Reading mutations in a minibinder against a CheY-like receiver domain

A phenylalanine, set between aspartates on one face of a helix, marks the binding site on this target, a CheY-like response regulator receiver domain protein. The site runs along that helix and extends to neighbouring loops.

Target sequence: MALEWTVLIVDDEGPIRSSLSDFLEDDGFITIQADSAEEGLSVVKNNPEINAAVVDIRLPGEDGNAFILQAHAIRPDMKFIIYTGSTDYSLPASVRKAGVDPAQVLHKPLQDIATLTAAIRRALGETD

The starting minibinder, 63 residues long: DKMEVFIFRFGGVVVIVVIYDGITYFYVRESEDGDDDVVRFQVVVYDKDGNPLFLLYIKVRRR

Modelled complex:
Amino acid sequence: MALEWTVLIVDDEGPIRSSLSDFLEDDGFITIQADSAEEGLSVVKNNPEINAAVVDIRLPGEDGNAFILQAHAIRPDMKFIIYTGSTDYSLPASVRKAGVDPAQVLHKPLQDIATLTAAIRRALGETD
Amino acid sequence: DKMEVFIFRFGGVVVIVVIYDGITYFYVRESEDGDDDVVRFQVVVYDKDGNPLFLLYIKVRRR
């Protein structure tokens, strides 16, 4: 049986969110989309199968740091990849304590979108 | 800032139009790969100074 991870994508830019979803599904992931931190938290609460989230920091309303901290409180085993266009982003100590290390912070744009899937699989404990 | 993406098909040609921050980008691709029903493109959106901003993965059905 092949592992089939479920990944939540939290990003308010529809074309970017759709692009990420299409690529991850082509790479064998199941995806769920949210366009805000608030929607993302509702999705986390209602979908225990979610293994990881790809999170943009700049969101309308609450930002991605707030999402990660609250989602971590609900699902401590959930993994997070930050995918952000903020060139000056510094990983807060609180988010690092929630299990996000600097290798899980990716900056837009990637040169190859496969870098994202590799980061997700590494965070989920896949070797090779 | 809002990004808009439009895809137009004209036989074997796909035109991808990206509008971001008041700038319009055009990508024209010929559909030369006949193996699959779906053709896949990666396009990079640049700012006015030529710096890359976004990478988009776009799937287009050949039909």

All structures and binding effects here are a model's predictions, untested by experiment.

At the outset, the binder's first strand lies against target E13, P15 and I16. Its fifth strand reaches target I16, S19, D22, F23 and D26, as well as the stretch from K108 to I113, and its fourth strand also meets D26. Each variant is built on, and compared with, the working design, meaning the best design so far.

1. What does D1->E do in the loop at the binder's N-terminus? Predicted binding stays about the same. The longer side chain keeps the negative charge and, like the aspartate, only grazes target E13. The starting sequence remains the working design.

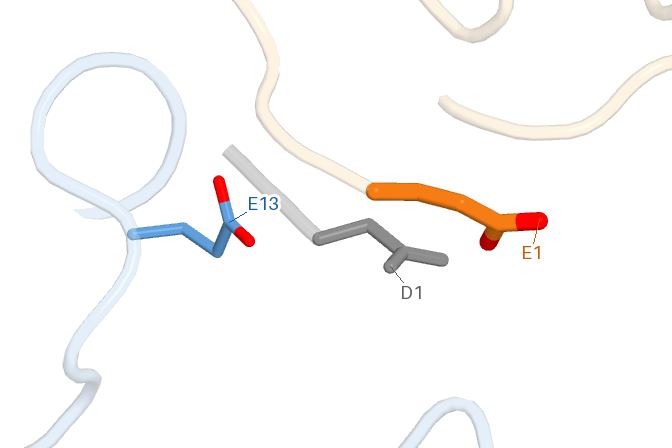
D1->E beside target E13, with the old side chain in gray, the new one in orange and the target in blue. Throughout, dashed lines are the polar contacts of just the one model drawn; the text counts only contacts that most of the models share.

2. How does the binder fare with R40->Y + L56->I, in strands 4 and 5? This pair is expected to reduce affinity and is not kept. Binder R40 forms a salt bridge with target D26, which a neutral tyrosine cannot do, while L56 rests on target I16. The variant cannot be placed reliably on the target, so its new contacts are unknown, and either mutation could be responsible.

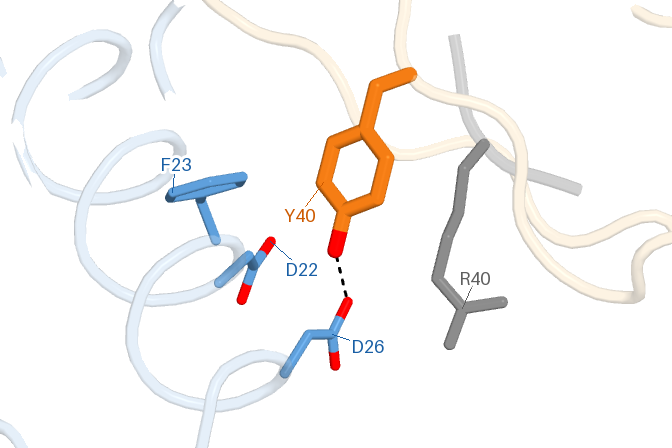
R40->Y with target D22, F23 and D26.

3. What follows from D1->S, back at the N-terminus? Serine is predicted to strengthen binding, and it enters the working design. It only brushes target E13, as the aspartate does, though elsewhere binder L55 gains contact with target L110. Removing a negative charge near a glutamate may ease repulsion, which would also fit the lack of change with D1->E.

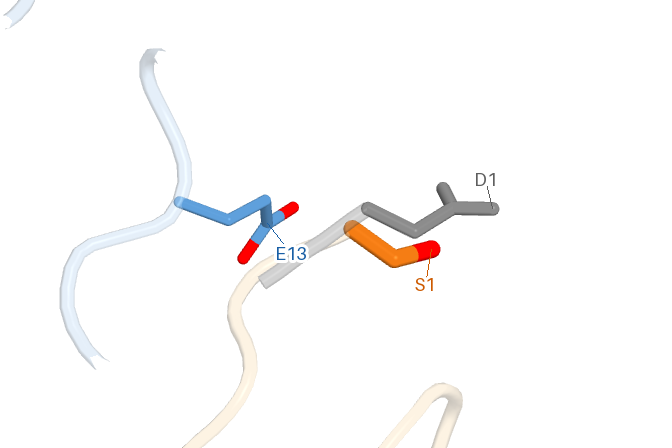
D1->S next to target E13.

4. What is the effect of K2->R + Q42->F, in the N-terminal loop and strand 4? Together they are expected to enhance affinity, and both are carried forward. Binder K2 hardly reaches target E13, whereas R2 makes a backbone hydrogen bond to it. Binder Q42 skims target Q111, D112 and I113, but F42 settles against F23 and I113, a hydrophobic patch well suited to an aromatic ring. Either gain may offset the contacts lost by binder L55 with target L110 and by binder Y57 with target S19 and I113.

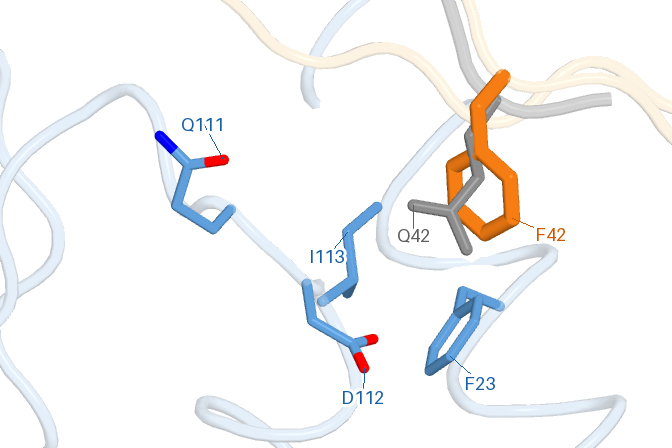
Q42->F among target F23, Q111, D112 and I113.

5. What happens when strand 1 receives M3->S + E4->R? The combination is predicted to weaken binding greatly and is dropped. In the working design, M3 covers target P15 and I16 and makes a backbone hydrogen bond to E13, while binder E4 scarcely meets P15. Serine is probably too small and polar to replace methionine here, but with no dependable model of the complex, the charge reversal at position 4 cannot be ruled out.

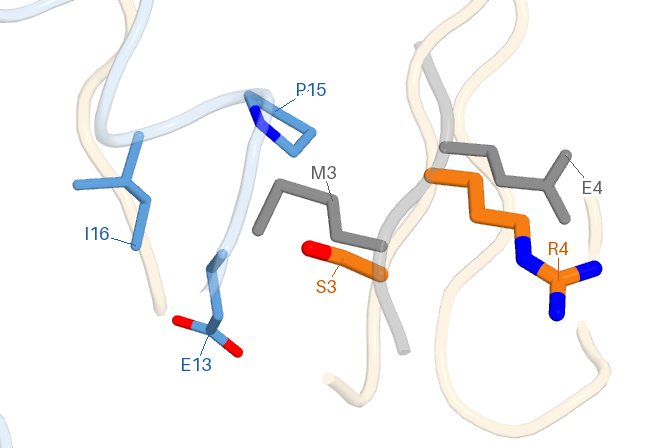
M3->S + E4->R with target E13, P15 and I16.

6. How does L55->M + K59->R, both in strand 5, compare? It is expected to reduce affinity, so neither mutation stays. Binder R59 keeps the lysine's salt bridge to target D26 and adds bridges to D22 and E25. Meanwhile, M55 gives up the leucine's packing against target I113 for glancing contacts nearby. That loss may outweigh the added charge pairs, which often contribute little when exposed to water.

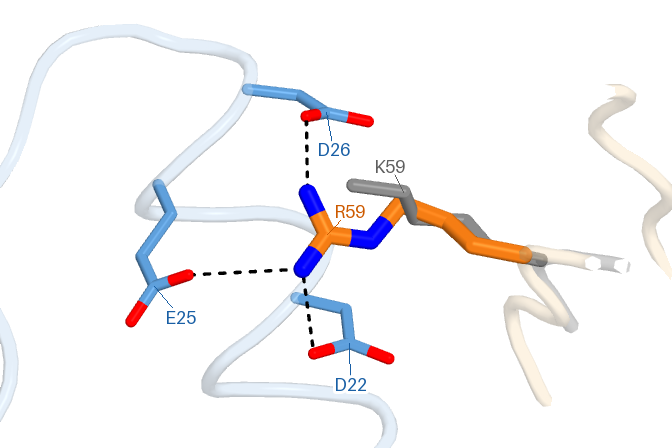
K59->R facing target D22, E25 and D26.

7. What comes of F8->K + V44->N, in strands 1 and 4? These mutations are predicted to strengthen binding, and the working design takes both. Each swaps a hydrophobic side chain for a polar one, but neither position has a consistent contact with the target before or after. The contacts do not explain the gain.

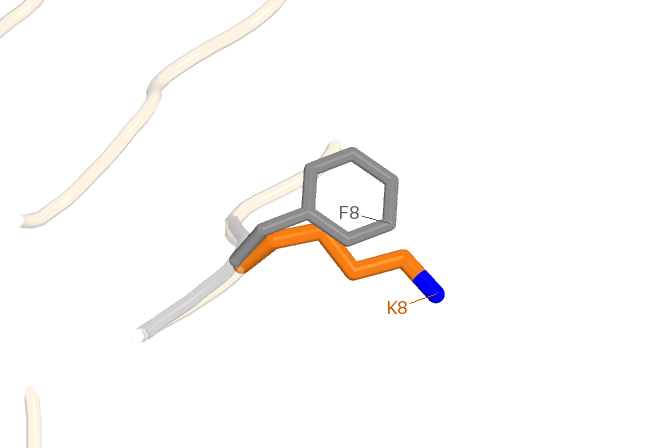
F8->K, with no target residue near enough to be drawn.

8. Where does M3->I + L55->F, in strands 1 and 5, leave the binder? The expected effect is reduced affinity, and the variant is set aside. Binder I3 lies against target E13, P15 and I16 but lacks the backbone hydrogen bond to E13, while F55 still meets target I113. Binder F54 loses target K108, although L56 and Y57 pick up target P15 and S19, respectively. These scattered changes suggest a shifted fit, without showing which mutation causes it.

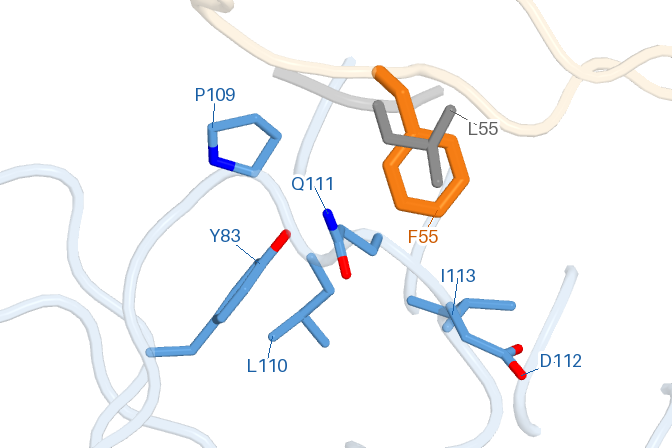
L55->F with target Y83 and the stretch from P109 to I113.

9. What about L53->M + L55->V, within strand 5? Binding is predicted to weaken, and both leucines stay. Binder position 53 remains at the fringe of target K108 and P109, and V55 touches target I113 just as leucine does. The shorter valine may fill the space less well, but the contacts show no clear cause.

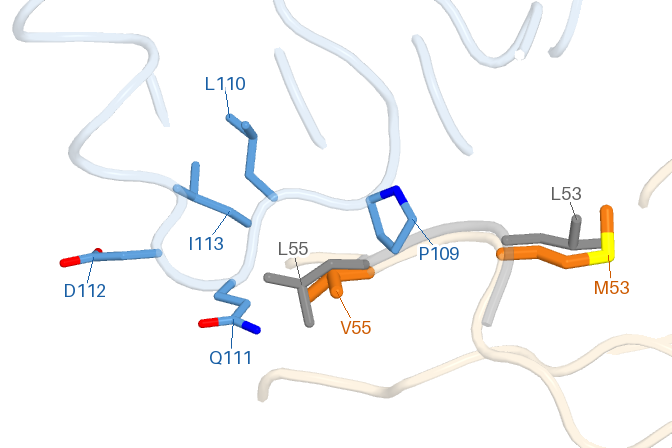
L53->M + L55->V alongside target P109 through I113.

10. How do E4->D + L55->E, in strands 1 and 5, affect the design? They are expected to reduce affinity sharply and are discarded. Binder position 4 still has only marginal contact with target P15. E55 trades hydrophobic packing on target I113 for a hydrogen bond to its backbone, and binder F54 parts from target K108. A plausible cost is placing a carboxylate beside a nonpolar side chain and near the target's acidic D112.

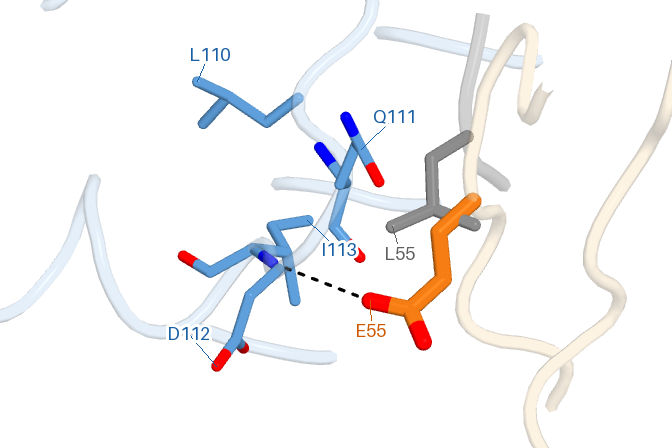
L55->E near target L110, Q111, D112 and I113.

11. What results from R40->L + L56->F, in strands 4 and 5? Much weaker binding is predicted, so the working design stands. Binder L40 cannot form the salt bridge to target D26 and hardly reaches it. At position 56, packing moves from target I16 and S19 to P15 and I16. Binder R2 also loses its hydrogen bond to target E13, and F54 its contact with target K108. Both the missing charge and the bulkier ring could contribute.

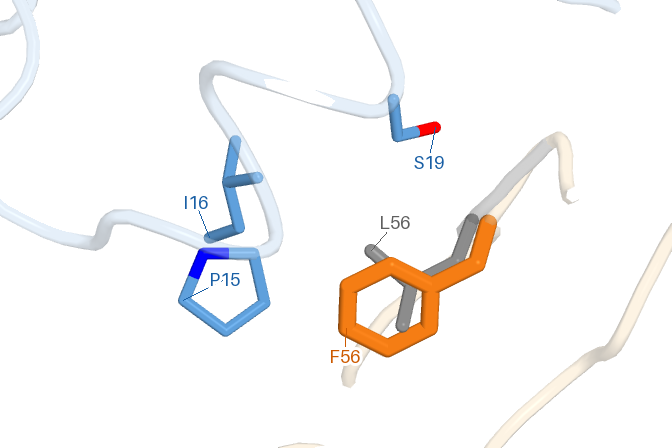
L56->F with target P15, I16 and S19.

12. What does P52->G + Y57->S do, in strand 5 and the loop before it? This variant is predicted to weaken binding severely and is not adopted. Binder P52 sits against target P109. Y57 lies across target D22, F23 and D26, with a hydrogen bond to D26 and a backbone hydrogen bond to S19. No trustworthy bound arrangement emerges for the variant, but glycine probably loosens the loop, and serine offers far less surface than the ring.

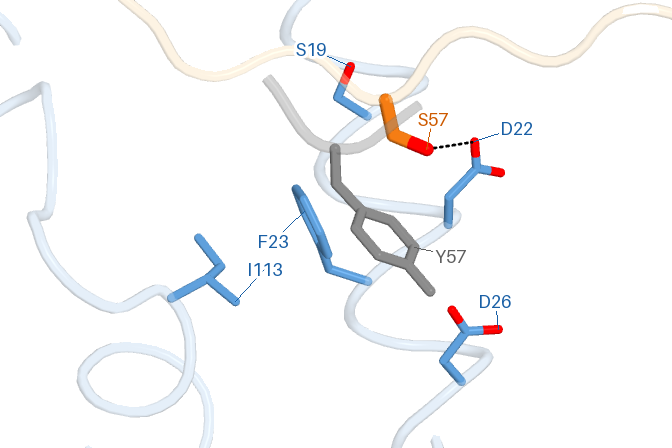
Y57->S with target S19, D22, F23, D26 and I113.

13. How does R40->N + Y57->M, in strands 4 and 5, turn out? A large reduction in affinity is expected, and the pair is left behind. Binder R40 and Y57 both engage target D26, yet asparagine lacks the charge of one and methionine the hydroxyl of the other. Losing that shared grip is a reasonable explanation, though the variant's placement is too uncertain to confirm it.

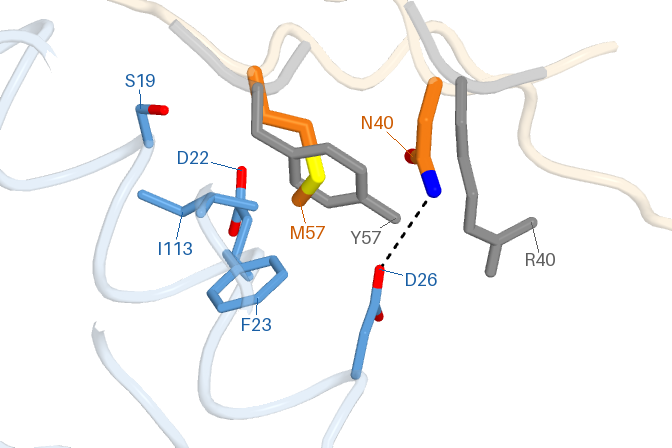
R40->N + Y57->M opposite target S19, D22, F23, D26 and I113.

14. What does L55->F do by itself in strand 5? Alone, it is predicted to weaken binding greatly, so leucine is retained. The ring contacts target L110 instead of I113, and binder F54 loses target K108. This isolates position 55 and suggests that hydrophobicity is not enough there. A need for leucine's shape would also fit the variants carrying methionine, valine or glutamate.

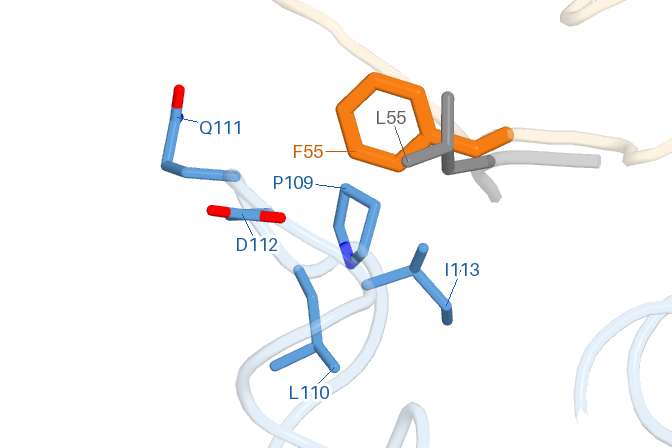
L55->F beside target P109 through I113.

15. What is the outcome of M3->I + F42->K, in strands 1 and 4? The two are expected to reduce affinity steeply and are not kept. Binder K42 loses the ring's packing on target F23 and only grazes I113. I3 meets target E13, P15 and I16 without the backbone hydrogen bond. Among other shifts, binder F54 leaves target K108 and K59 stops packing against target D26. A charge at the hydrophobic patch is a likely cost, though it is not tested alone.

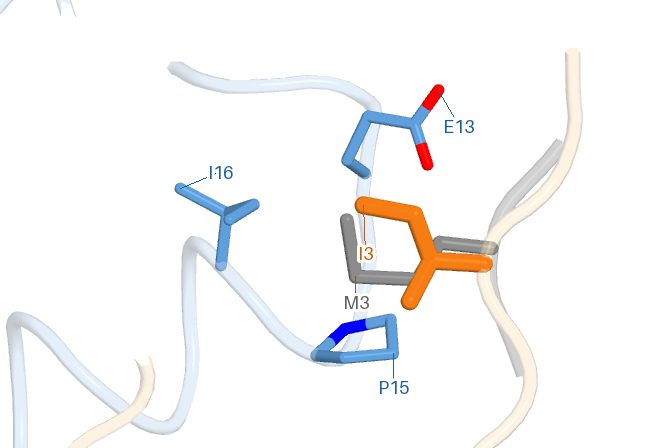
M3->I with target E13, P15 and I16.

16. How does the binder respond to M3->I + F54->L, in strands 1 and 5? This pairing is predicted to strengthen binding, and both mutations are kept. Here binder I3 preserves the backbone hydrogen bond to target E13 and the packing on P15 and I16, while also packing against E13. L54 holds on to target I16 but not K108, so the K108 contact, also lost in several poorer variants, appears dispensable. Neither mutation can take sole credit, since M3->I accompanies both gains and losses and F54->L is never tried alone.

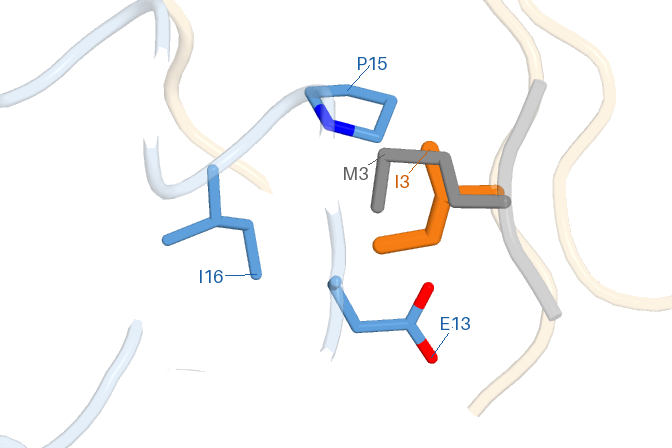
M3->I against target E13, P15 and I16.

The best design overall is variant 16, which carries D1->S + K2->R + M3->I + F8->K + Q42->F + V44->N + F54->L. It is predicted to bind far more strongly than the starting design, and its interface is modelled with confidence.

Final sequence: SRIEVFIKRFGGVVVIVVIYDGITYFYVRESEDGDDDVVRFFVNVYDKDGNPLLLLYIKVRRR

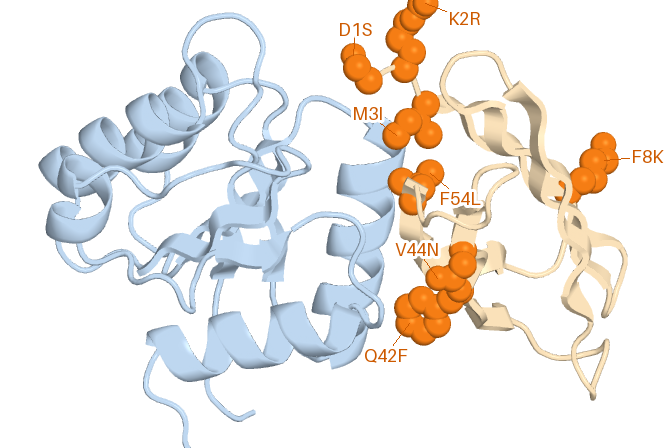
The whole final complex, with the target in pale blue, the binder in pale orange and side chains that differ from the start as orange spheres.

Against this target, the predictions favor a binder that covers the hydrophobic surfaces and complements the acidic helix. At target F23 and I113, they favor phenylalanine at binder position 42, with leucine at 55 fitting against target Q111 through I113. Around target D22 and D26, they favor tyrosine at binder position 57 for its ring and hydrogen bonding, supported by positive side chains at 40 and 59.

Toward the helix's other end, the favored binder covers target P15, I16 and S19 with aliphatic side chains at 3, 5, 54 and 56, and makes backbone hydrogen bonds from positions 2 and 3 to target E13. It keeps binder P52 against target P109 and has serine rather than an acid at position 1. Binder K8 and N44 are favored as a pair, for reasons the interface does not reveal.

The predictions argue most directly against phenylalanine at binder position 55. On the evidence of paired mutations, they also discourage the other replacements tried for L55, removing the charge at 40 or the ring at 57, and putting lysine at 42 or serine at 3. An added salt bridge or hydrogen bond is no assurance of stronger predicted binding when hydrophobic packing is lost alongside it.